# Side-chain changes in a nanobody designed against TeaD

The target was the TRAP-T-associated universal stress protein TeaD.

Target sequence: MSVFRRILLPLDLTDKHDKALEIAASLAQLSGGEVTLLHVIELIPDLPREEQPDFYDALEKQARQHLQELARRLQEKQVPWHIVILYGQRADEVITYASENAMDLIVLSSHKVDLEKPLTGWATMSYKIGILAQCPVLLVK

Starting nanobody, numbered sequentially along the chain: EVQLVESGGGLVQAGESLRLSCAASGSIDDAILMGWYRQPPGKQREGVAAILSDDLKVYAESVKGRFAISKANAKNTVYLQMNSLRPEDTAVYYCKVVDYDGSYWGQGTQVTVSS

Co-folded model of the target and the binder:
């Protein structure tokens, strides 16, 4: 089993990723590894971003600013980091990136499941990644 | 799962205004993105305006200064105020909400701007 040295942290630009960021950083410190901060800007299927460059450039600018703030927290912990911004369908891009770049762990913030409605969490983006990814996935609740 | 219902479309003359509403069936407090997209006749759907989680507002260049996006979290509703409408604004307008679990679209409301 590989040591968790190439850790992918997909992010949705909210402030709800603090626990996931701290866990990813701690695992990287223990392994001597690194963290990739990834955000996916959703596209309409089959519509290239170049059809609306100003709209998507503004979304990317905001995403990069947020990810840079998180990268500074990793830098303060002496954890090597990378920033990746992709365009496409959120789960699909995360799964493909992890496979193509030999990530050995995906750390995700995950929505707590409502135990009164157990089937409502089945189709969530985080559970789609958890089922379809070809490397270990850690769901942080 | 969030259900979205748009309203407020119709037929108007160039230079007039419309206000679109998008009512969500659940809370939008944690939404990553709430926005309006449109599909002009014979074209693909395009982004119009969005509110991000930090309340930053983004607009397509073609609507800047004419359209204003807003939200009322207490009503689980996002709005698009469309001023100085042009025939080129004719489209089906769709509401989109992105949250932690997924992305959701409304069924659309027709806006037709006659010259």
């Amino acid at each position: 089993m590989s040591v968790f040295r190439r850790i992918l942290l997909p992010l949705d630009l909210t402030d709800k990723h603090d626990k996931a960021l701290e866990i990813a950083a701690s695992l990287a410190q223990l392994s001597g590894g690194e963290v990739t901060l990834l955000h996916v800007i959703e596209l309409i299927p089959d519509l290239p971003r170049e059809e609306q460059p100003d709209f998507y450039d503004a979304l990317e600018k905001q995403a990069r600013q947020h990810l840079q703030e998180l990268a500074r927290r990793l830098q303060e912990k002496q954890v090597p980091w990378h920033i990746v911004i992709l365009y496409g369908q959120r789960a699909d891009e995360v799964i493909t990136y992890a496979s193509e770049n030999a990530m050995d762990l995906i750390v995700l913030s995950s929505h707590k499941v409502d135990l009164e409605k157990p089937l409502t969490g089945w189709a969530t983006m985080s559970y789609k990644i958890g089922i379809l990814a070809q490397c270990p996935v850690l769901l942080v609740k | 799962e969030v259900q979205l219902v748009e309203s407020g479309g119709g037929l108007v003359q160039a230079g007039e205004s419309l206000r679109l509403s998008c009512a969500a069936s659940g809370s939008i407090d944690d939404a990553i993105l709430m926005g309006w997209y449109r599909q002009p006749p014979g074209k693909q759907r395009e982004g119009v305006a969005a509110i991000l989680s930090d309340d930053l507002k983004v607009y397509a260049e073609s609507v800047k200064g004419r359209f204003a996006i807003s939200k009322a979290n207490a009503k689980n509703t996002v709005y698009l105020q469309m001023n100085s409408l042009r025939p080129e604004d004719t489209a089906v307008y769709y509401c989109k909400v992105v949250d932690y679990d997924g992305s959701y679209w409304g069924q659309g409301t027709q806006v037709t701007v006659s010259s």

All structures and effects described here were computed, and none was confirmed by experiment.

## Trial 1: I32D

Predicted binding was improved by I32D in CDR1, and this design became the reference, the best so far. Isoleucine had simply rested against target Asp12. Aspartate kept that contact and added a hydrogen bond to the target's Leu13 backbone and a salt bridge to its Arg90. These polar interactions apparently outweighed the like charge of Asp12.

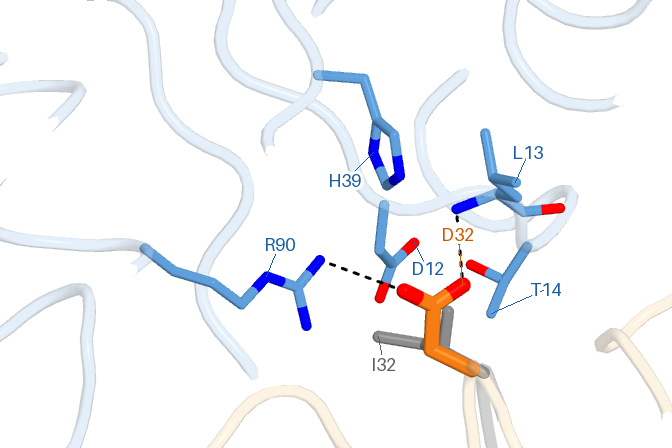
I32D with target Asp12, Leu13 and Arg90, showing the old side chain in gray, the new in orange and target residues in blue. Each close-up shows one of several predicted models, with close polar atoms joined by dashes; only those that persist from model to model count as bonds in the text.

## Trial 2: S103R

The CDR3 change S103R was expected to reduce affinity. Serine had hydrogen-bonded to target Glu42, whereas arginine formed a salt bridge with it and a hydrogen bond to target Gln89. These attractive contacts did not explain the decline.

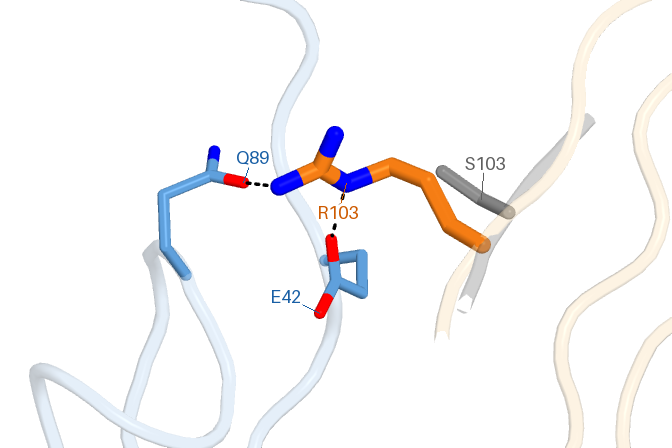
S103R with target Glu42 and Gln89.

## Trial 3: A50F

With A50F in CDR2, predicted binding fell sharply. Alanine had only grazed target Phe55, and the phenylalanine variant could not be placed reliably on the target. There was probably too little room for a ring.

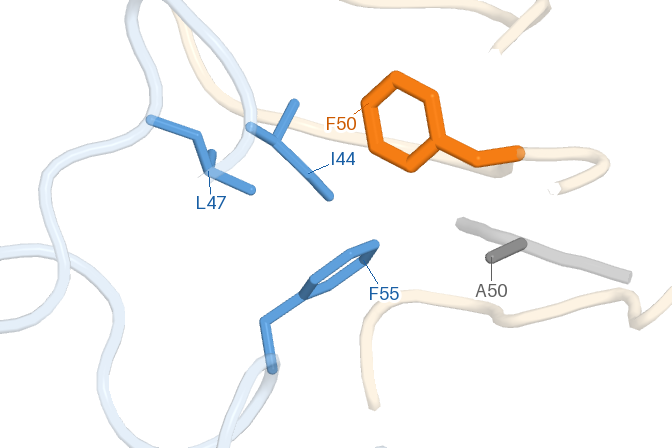
A50F with target Ile44, Leu47 and Phe55.

## Trial 4: D101Q

D101Q in CDR3 left predicted binding essentially unchanged, and the reference was kept. Glutamine lay against target Thr124 as aspartate had, suggesting that this contact needed no charge. A few contacts of nanobody Leu33 and Tyr100 disappeared without evident cost.

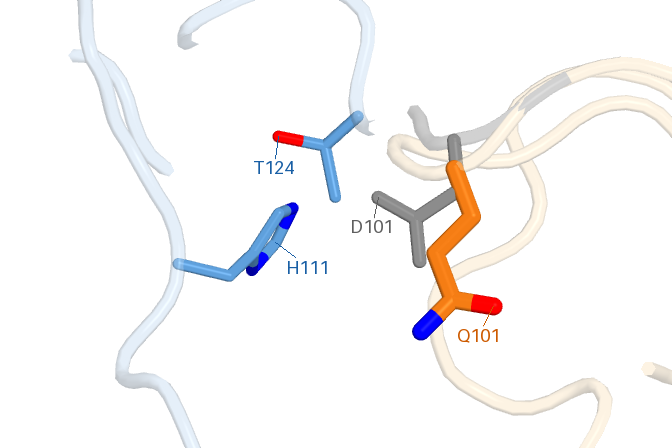
D101Q with target His111 and Thr124.

## Trial 5: D32L

Predicted binding was reduced by D32L. Like the original isoleucine, leucine touched target Asp12 but could offer neither the hydrogen bond to Leu13 nor the salt bridge to Arg90. This target site seemed to favor a polar partner over a hydrocarbon.

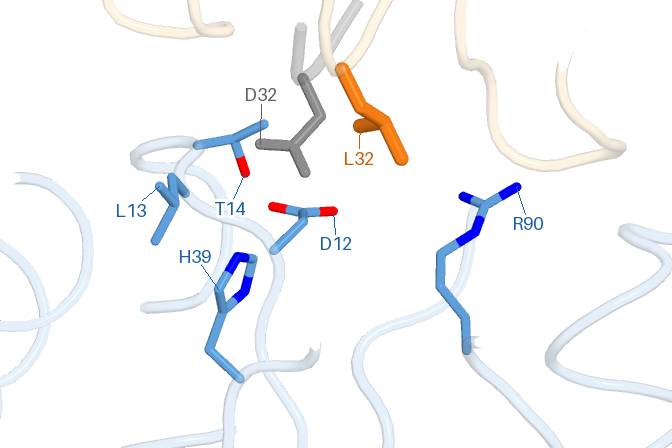
D32L with target Asp12, Leu13 and Arg90.

## Trial 6: V58A

V58A in CDR2 lowered the expected affinity. Valine had nestled against the target's helical residues Phe55, Ala58 and Leu59. The shorter alanine no longer reached Phe55, which probably left this hydrophobic patch underfilled.

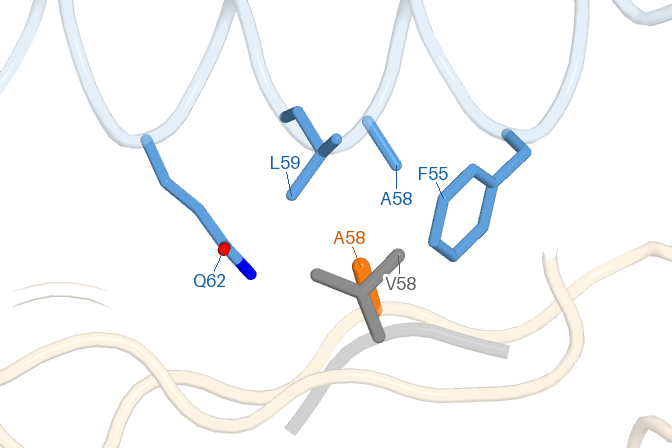
V58A with target Phe55, Ala58 and Leu59.

## Trial 7: V58L

V58L greatly reduced predicted binding. Although larger than valine, leucine also lost target Phe55, and the salt bridge from nanobody Lys96 to target Glu42 disappeared. Together with the alanine result, this suggested that the site rewarded valine's compact, branched shape more than hydrophobic bulk.

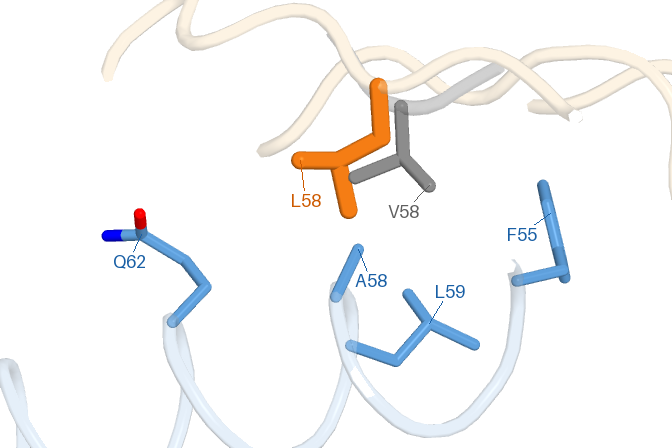
V58L with target Phe55, Ala58 and Leu59.

## Trial 8: D99L

D99L in CDR3 was expected to enhance affinity and was carried forward. Both residues hydrogen-bonded to target Arg90 through their backbone, so the new side chain offered no direct explanation. Elsewhere, nanobody Glu61 moved away from the like charge of target Asp54, and nanobody Asp32 lost its salt bridge to Arg90, which was evidently dispensable.

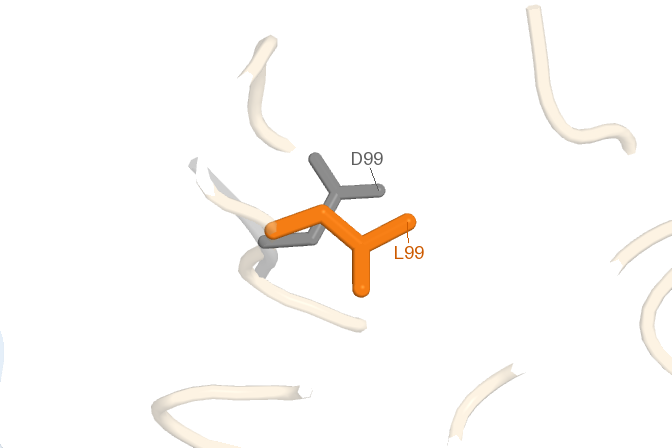
D99L, with no target residue near enough to be drawn.

## Trial 9: V98T

Predicted binding declined with V98T in CDR3. Valine and threonine alike only brushed target Glu42 and Arg90. The backbone hydrogen bond from nanobody Leu99 to Arg90 was lost, although the Asp32 salt bridge returned. The added hydroxyl may have unsettled the loop.

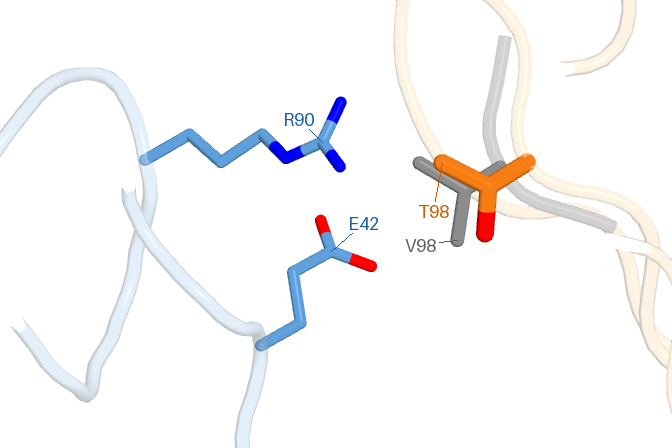
V98T with target Glu42 and Arg90.

## Trial 10: D32N/L52T/L56E

The combination D32N/L52T/L56E was expected to reduce affinity. In CDR1, asparagine stayed against target Asp12 but lost the hydrogen bond to the Leu13 backbone. In CDR2, Thr52 and Glu56 touched target Gln62 as both leucines had. Nanobody Trp105 also parted from target Ile44. The missing hydrogen bond was a plausible cause, but no single change could be blamed.

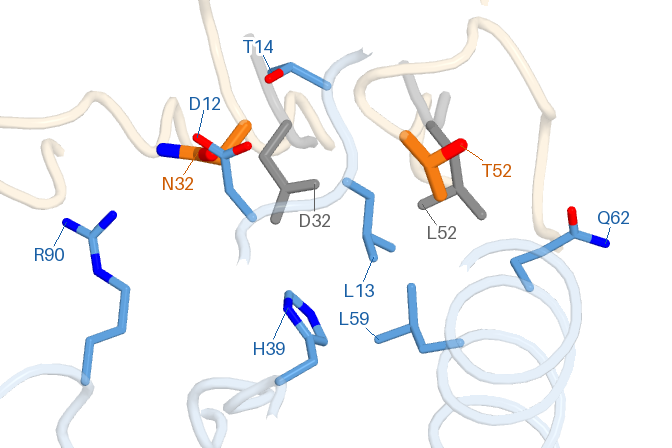
D32N and L52T with target Asp12, Leu13 and Gln62.

## Trial 11: D101P

D101P caused a large drop in predicted binding. Aspartate had rested on target Thr124, whereas proline only skimmed it and Gly121. The whole nanobody shifted, separating its Asp32 from target Asp12 and Leu13, and its Arg45 from target Ile44. Since glutamine had been tolerated, proline's constrained backbone was a likelier cause than the loss of charge.

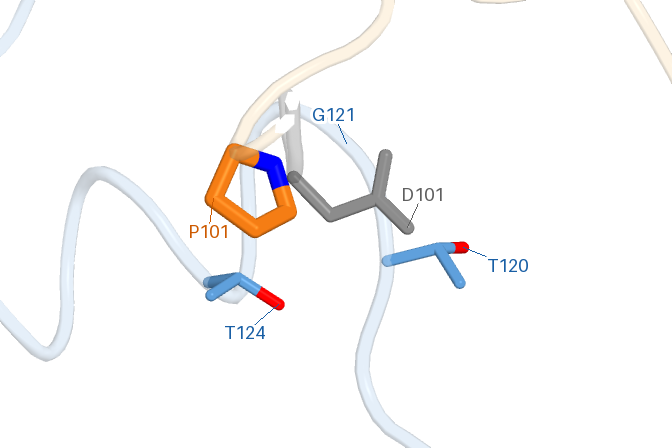
D101P with target Thr120, Gly121 and Thr124, the old nanobody overlaid on the new pose.

## Trial 12: D32E/L33P/L99M

Predicted binding was much reduced by D32E/L33P/L99M. The longer Glu32 touched target Leu13 and Thr14 without making aspartate's hydrogen bond. Pro33 in CDR1 gave up leucine's contact with target Leu59, and Met99 lost the backbone hydrogen bond to target Arg90. Nanobody Ser53 also let go of target Leu13 and Thr14. Several anchors thus failed together, and the changes could not be judged separately.

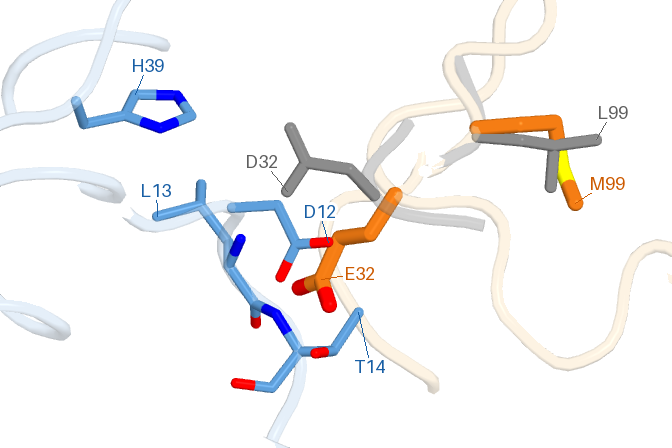
D32E and L99M with target Asp12, Leu13 and Thr14.

## Trial 13: Y100W

Y100W in CDR3 improved predicted binding and gave the next reference. Tyrosine had leaned on target His111. Tryptophan instead settled among the target's Pro10, Leu11, Asp12, Lys16, His17, Leu108, Ser109 and Met125, and hydrogen-bonded to the Ser109 backbone. Nanobody Asp101 gained a main-chain hydrogen bond with target Met125, and nanobody Ser103 bonded to target Arg90. The broad indole ring, with its NH donor, appeared to fill a pocket that tyrosine had underused.

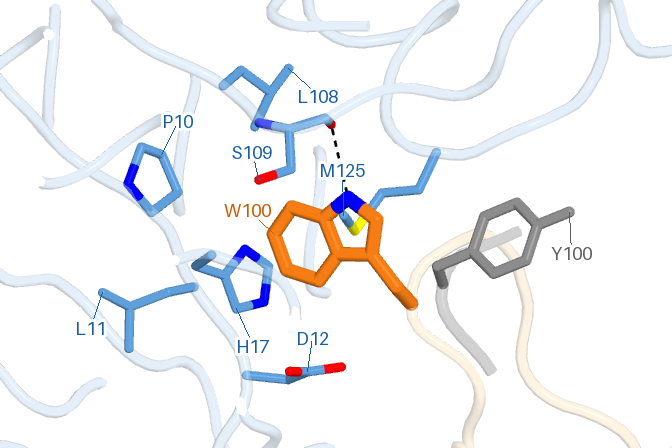
Y100W with target Pro10, Leu11, Asp12, His17, Leu108, Ser109 and Met125.

## Trial 14: L56S/K57T/G102D

Together, L56S/K57T/G102D were expected to enhance affinity, and all were retained. In CDR2, Ser56 replaced leucine's nonpolar contact with target Gln62 by a hydrogen bond, a natural match for an amide. Position 57 made no lasting target contact before or after, and position 102 in CDR3 remained at the fringe of target Arg90. The new bond may have helped, but its contribution was not isolated.

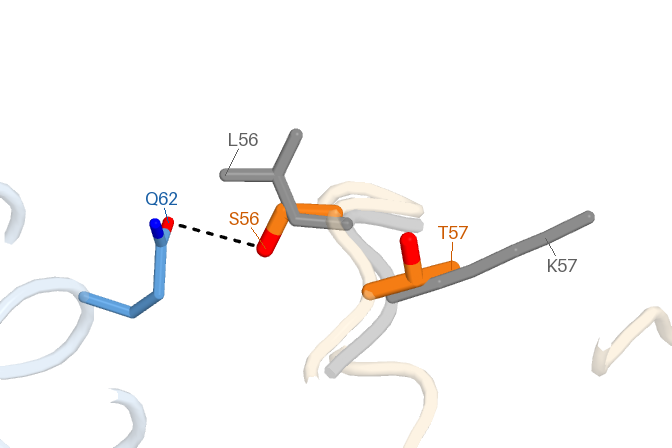
L56S and K57T with target Gln62.

## Trial 15: D30E/W100Y/D101T

Expected affinity dropped steeply with D30E/W100Y/D101T. In CDR1, Glu30 touched target Lys16 but lacked the earlier backbone hydrogen bond. Tyr100 withdrew from the pocket to target His111, while Thr101 loosened its contact with target Thr124 and lost the main-chain bond with Met125. Given trial 13, removing tryptophan probably accounted for part of the decline.

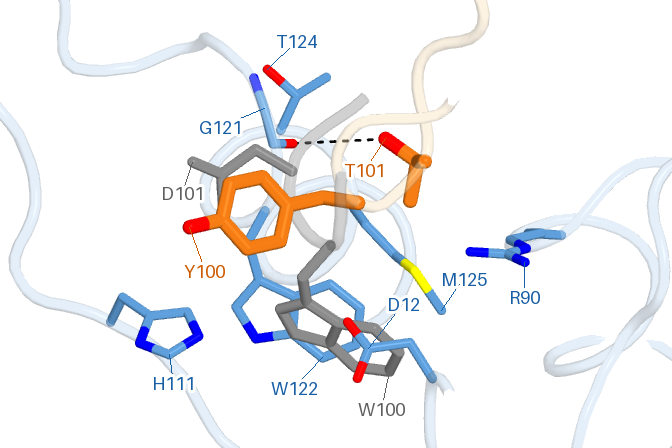
W100Y and D101T with target His111, Thr124 and Met125.

## Trial 16: A31N/D32R/V58I

A31N/D32R/V58I strongly reduced predicted binding. In CDR1, Asn31 only grazed target Thr14, as alanine had. Arg32 formed a salt bridge with target Asp12, but lost the hydrogen bond to Leu13 and brought a positive charge near target Arg90. Ile58 kept valine's contacts and also reached target Gln62. Although individual effects remained unresolved, pairing the charge of Asp12 was not enough to rescue this combination.

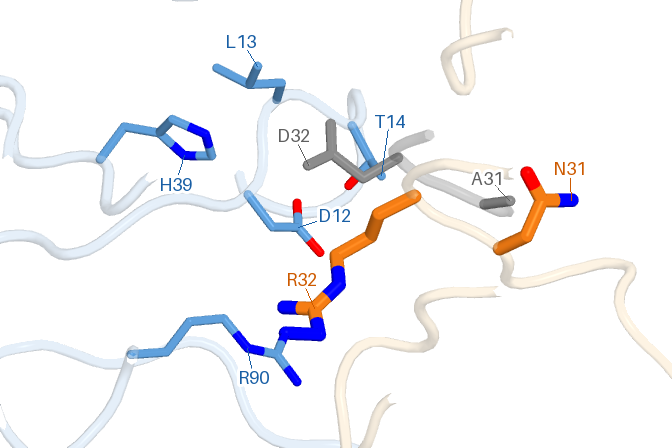
D32R and A31N with target Asp12, Leu13, Thr14 and Arg90.

## The final design

The best design overall came from trial 14 and carried I32D/L56S/K57T/D99L/Y100W/G102D. Its interface was modelled with confidence, and its predicted binding was far better than that of the starting nanobody.

Final sequence: EVQLVESGGGLVQAGESLRLSCAASGSIDDADLMGWYRQPPGKQREGVAAILSDDSTVYAESVKGRFAISKANAKNTVYLQMNSLRPEDTAVYYCKVVLWDDSYWGQGTQVTVSS

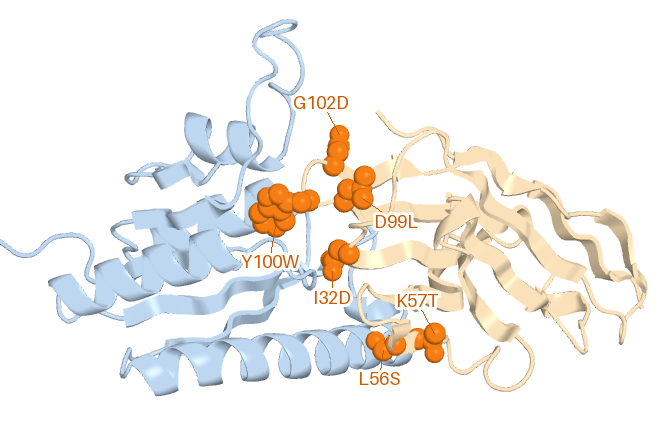
The final complex, with the target in pale blue, the nanobody in pale orange and side chains that differ from the start as orange spheres.

## What TeaD wants from a binder

The predictions favored tryptophan at nanobody position 100, filling the pocket around target Pro10, Leu108 and Met125. At position 32 they favored aspartate, a short acceptor for the target's Leu13 backbone, and at position 58 valine, fitted against target Phe55, Ala58 and Leu59.

Around these anchors, the preferred nanobody residues were a small alanine at 50, valine at 98, leucine at 99 and serine at 103, beside target Glu42. Position 101 accepted aspartate or glutamine, and Ser56 was supported only as part of a combination. The final model also relied on the framework, with Tyr37, Gln44, Arg45 and Trp105 covering the target's hydrophobic patch of Ile44, Leu47 and Phe55, and on the salt bridge from nanobody Lys96 to target Glu42.

The predictions argued against phenylalanine at nanobody position 50, proline at 101, alanine or leucine at 58, threonine at 98, arginine at 103 and hydrocarbon side chains at 32. Overall, they favored close shape matching and hydrogen bonds to the target's backbone over additional salt bridges.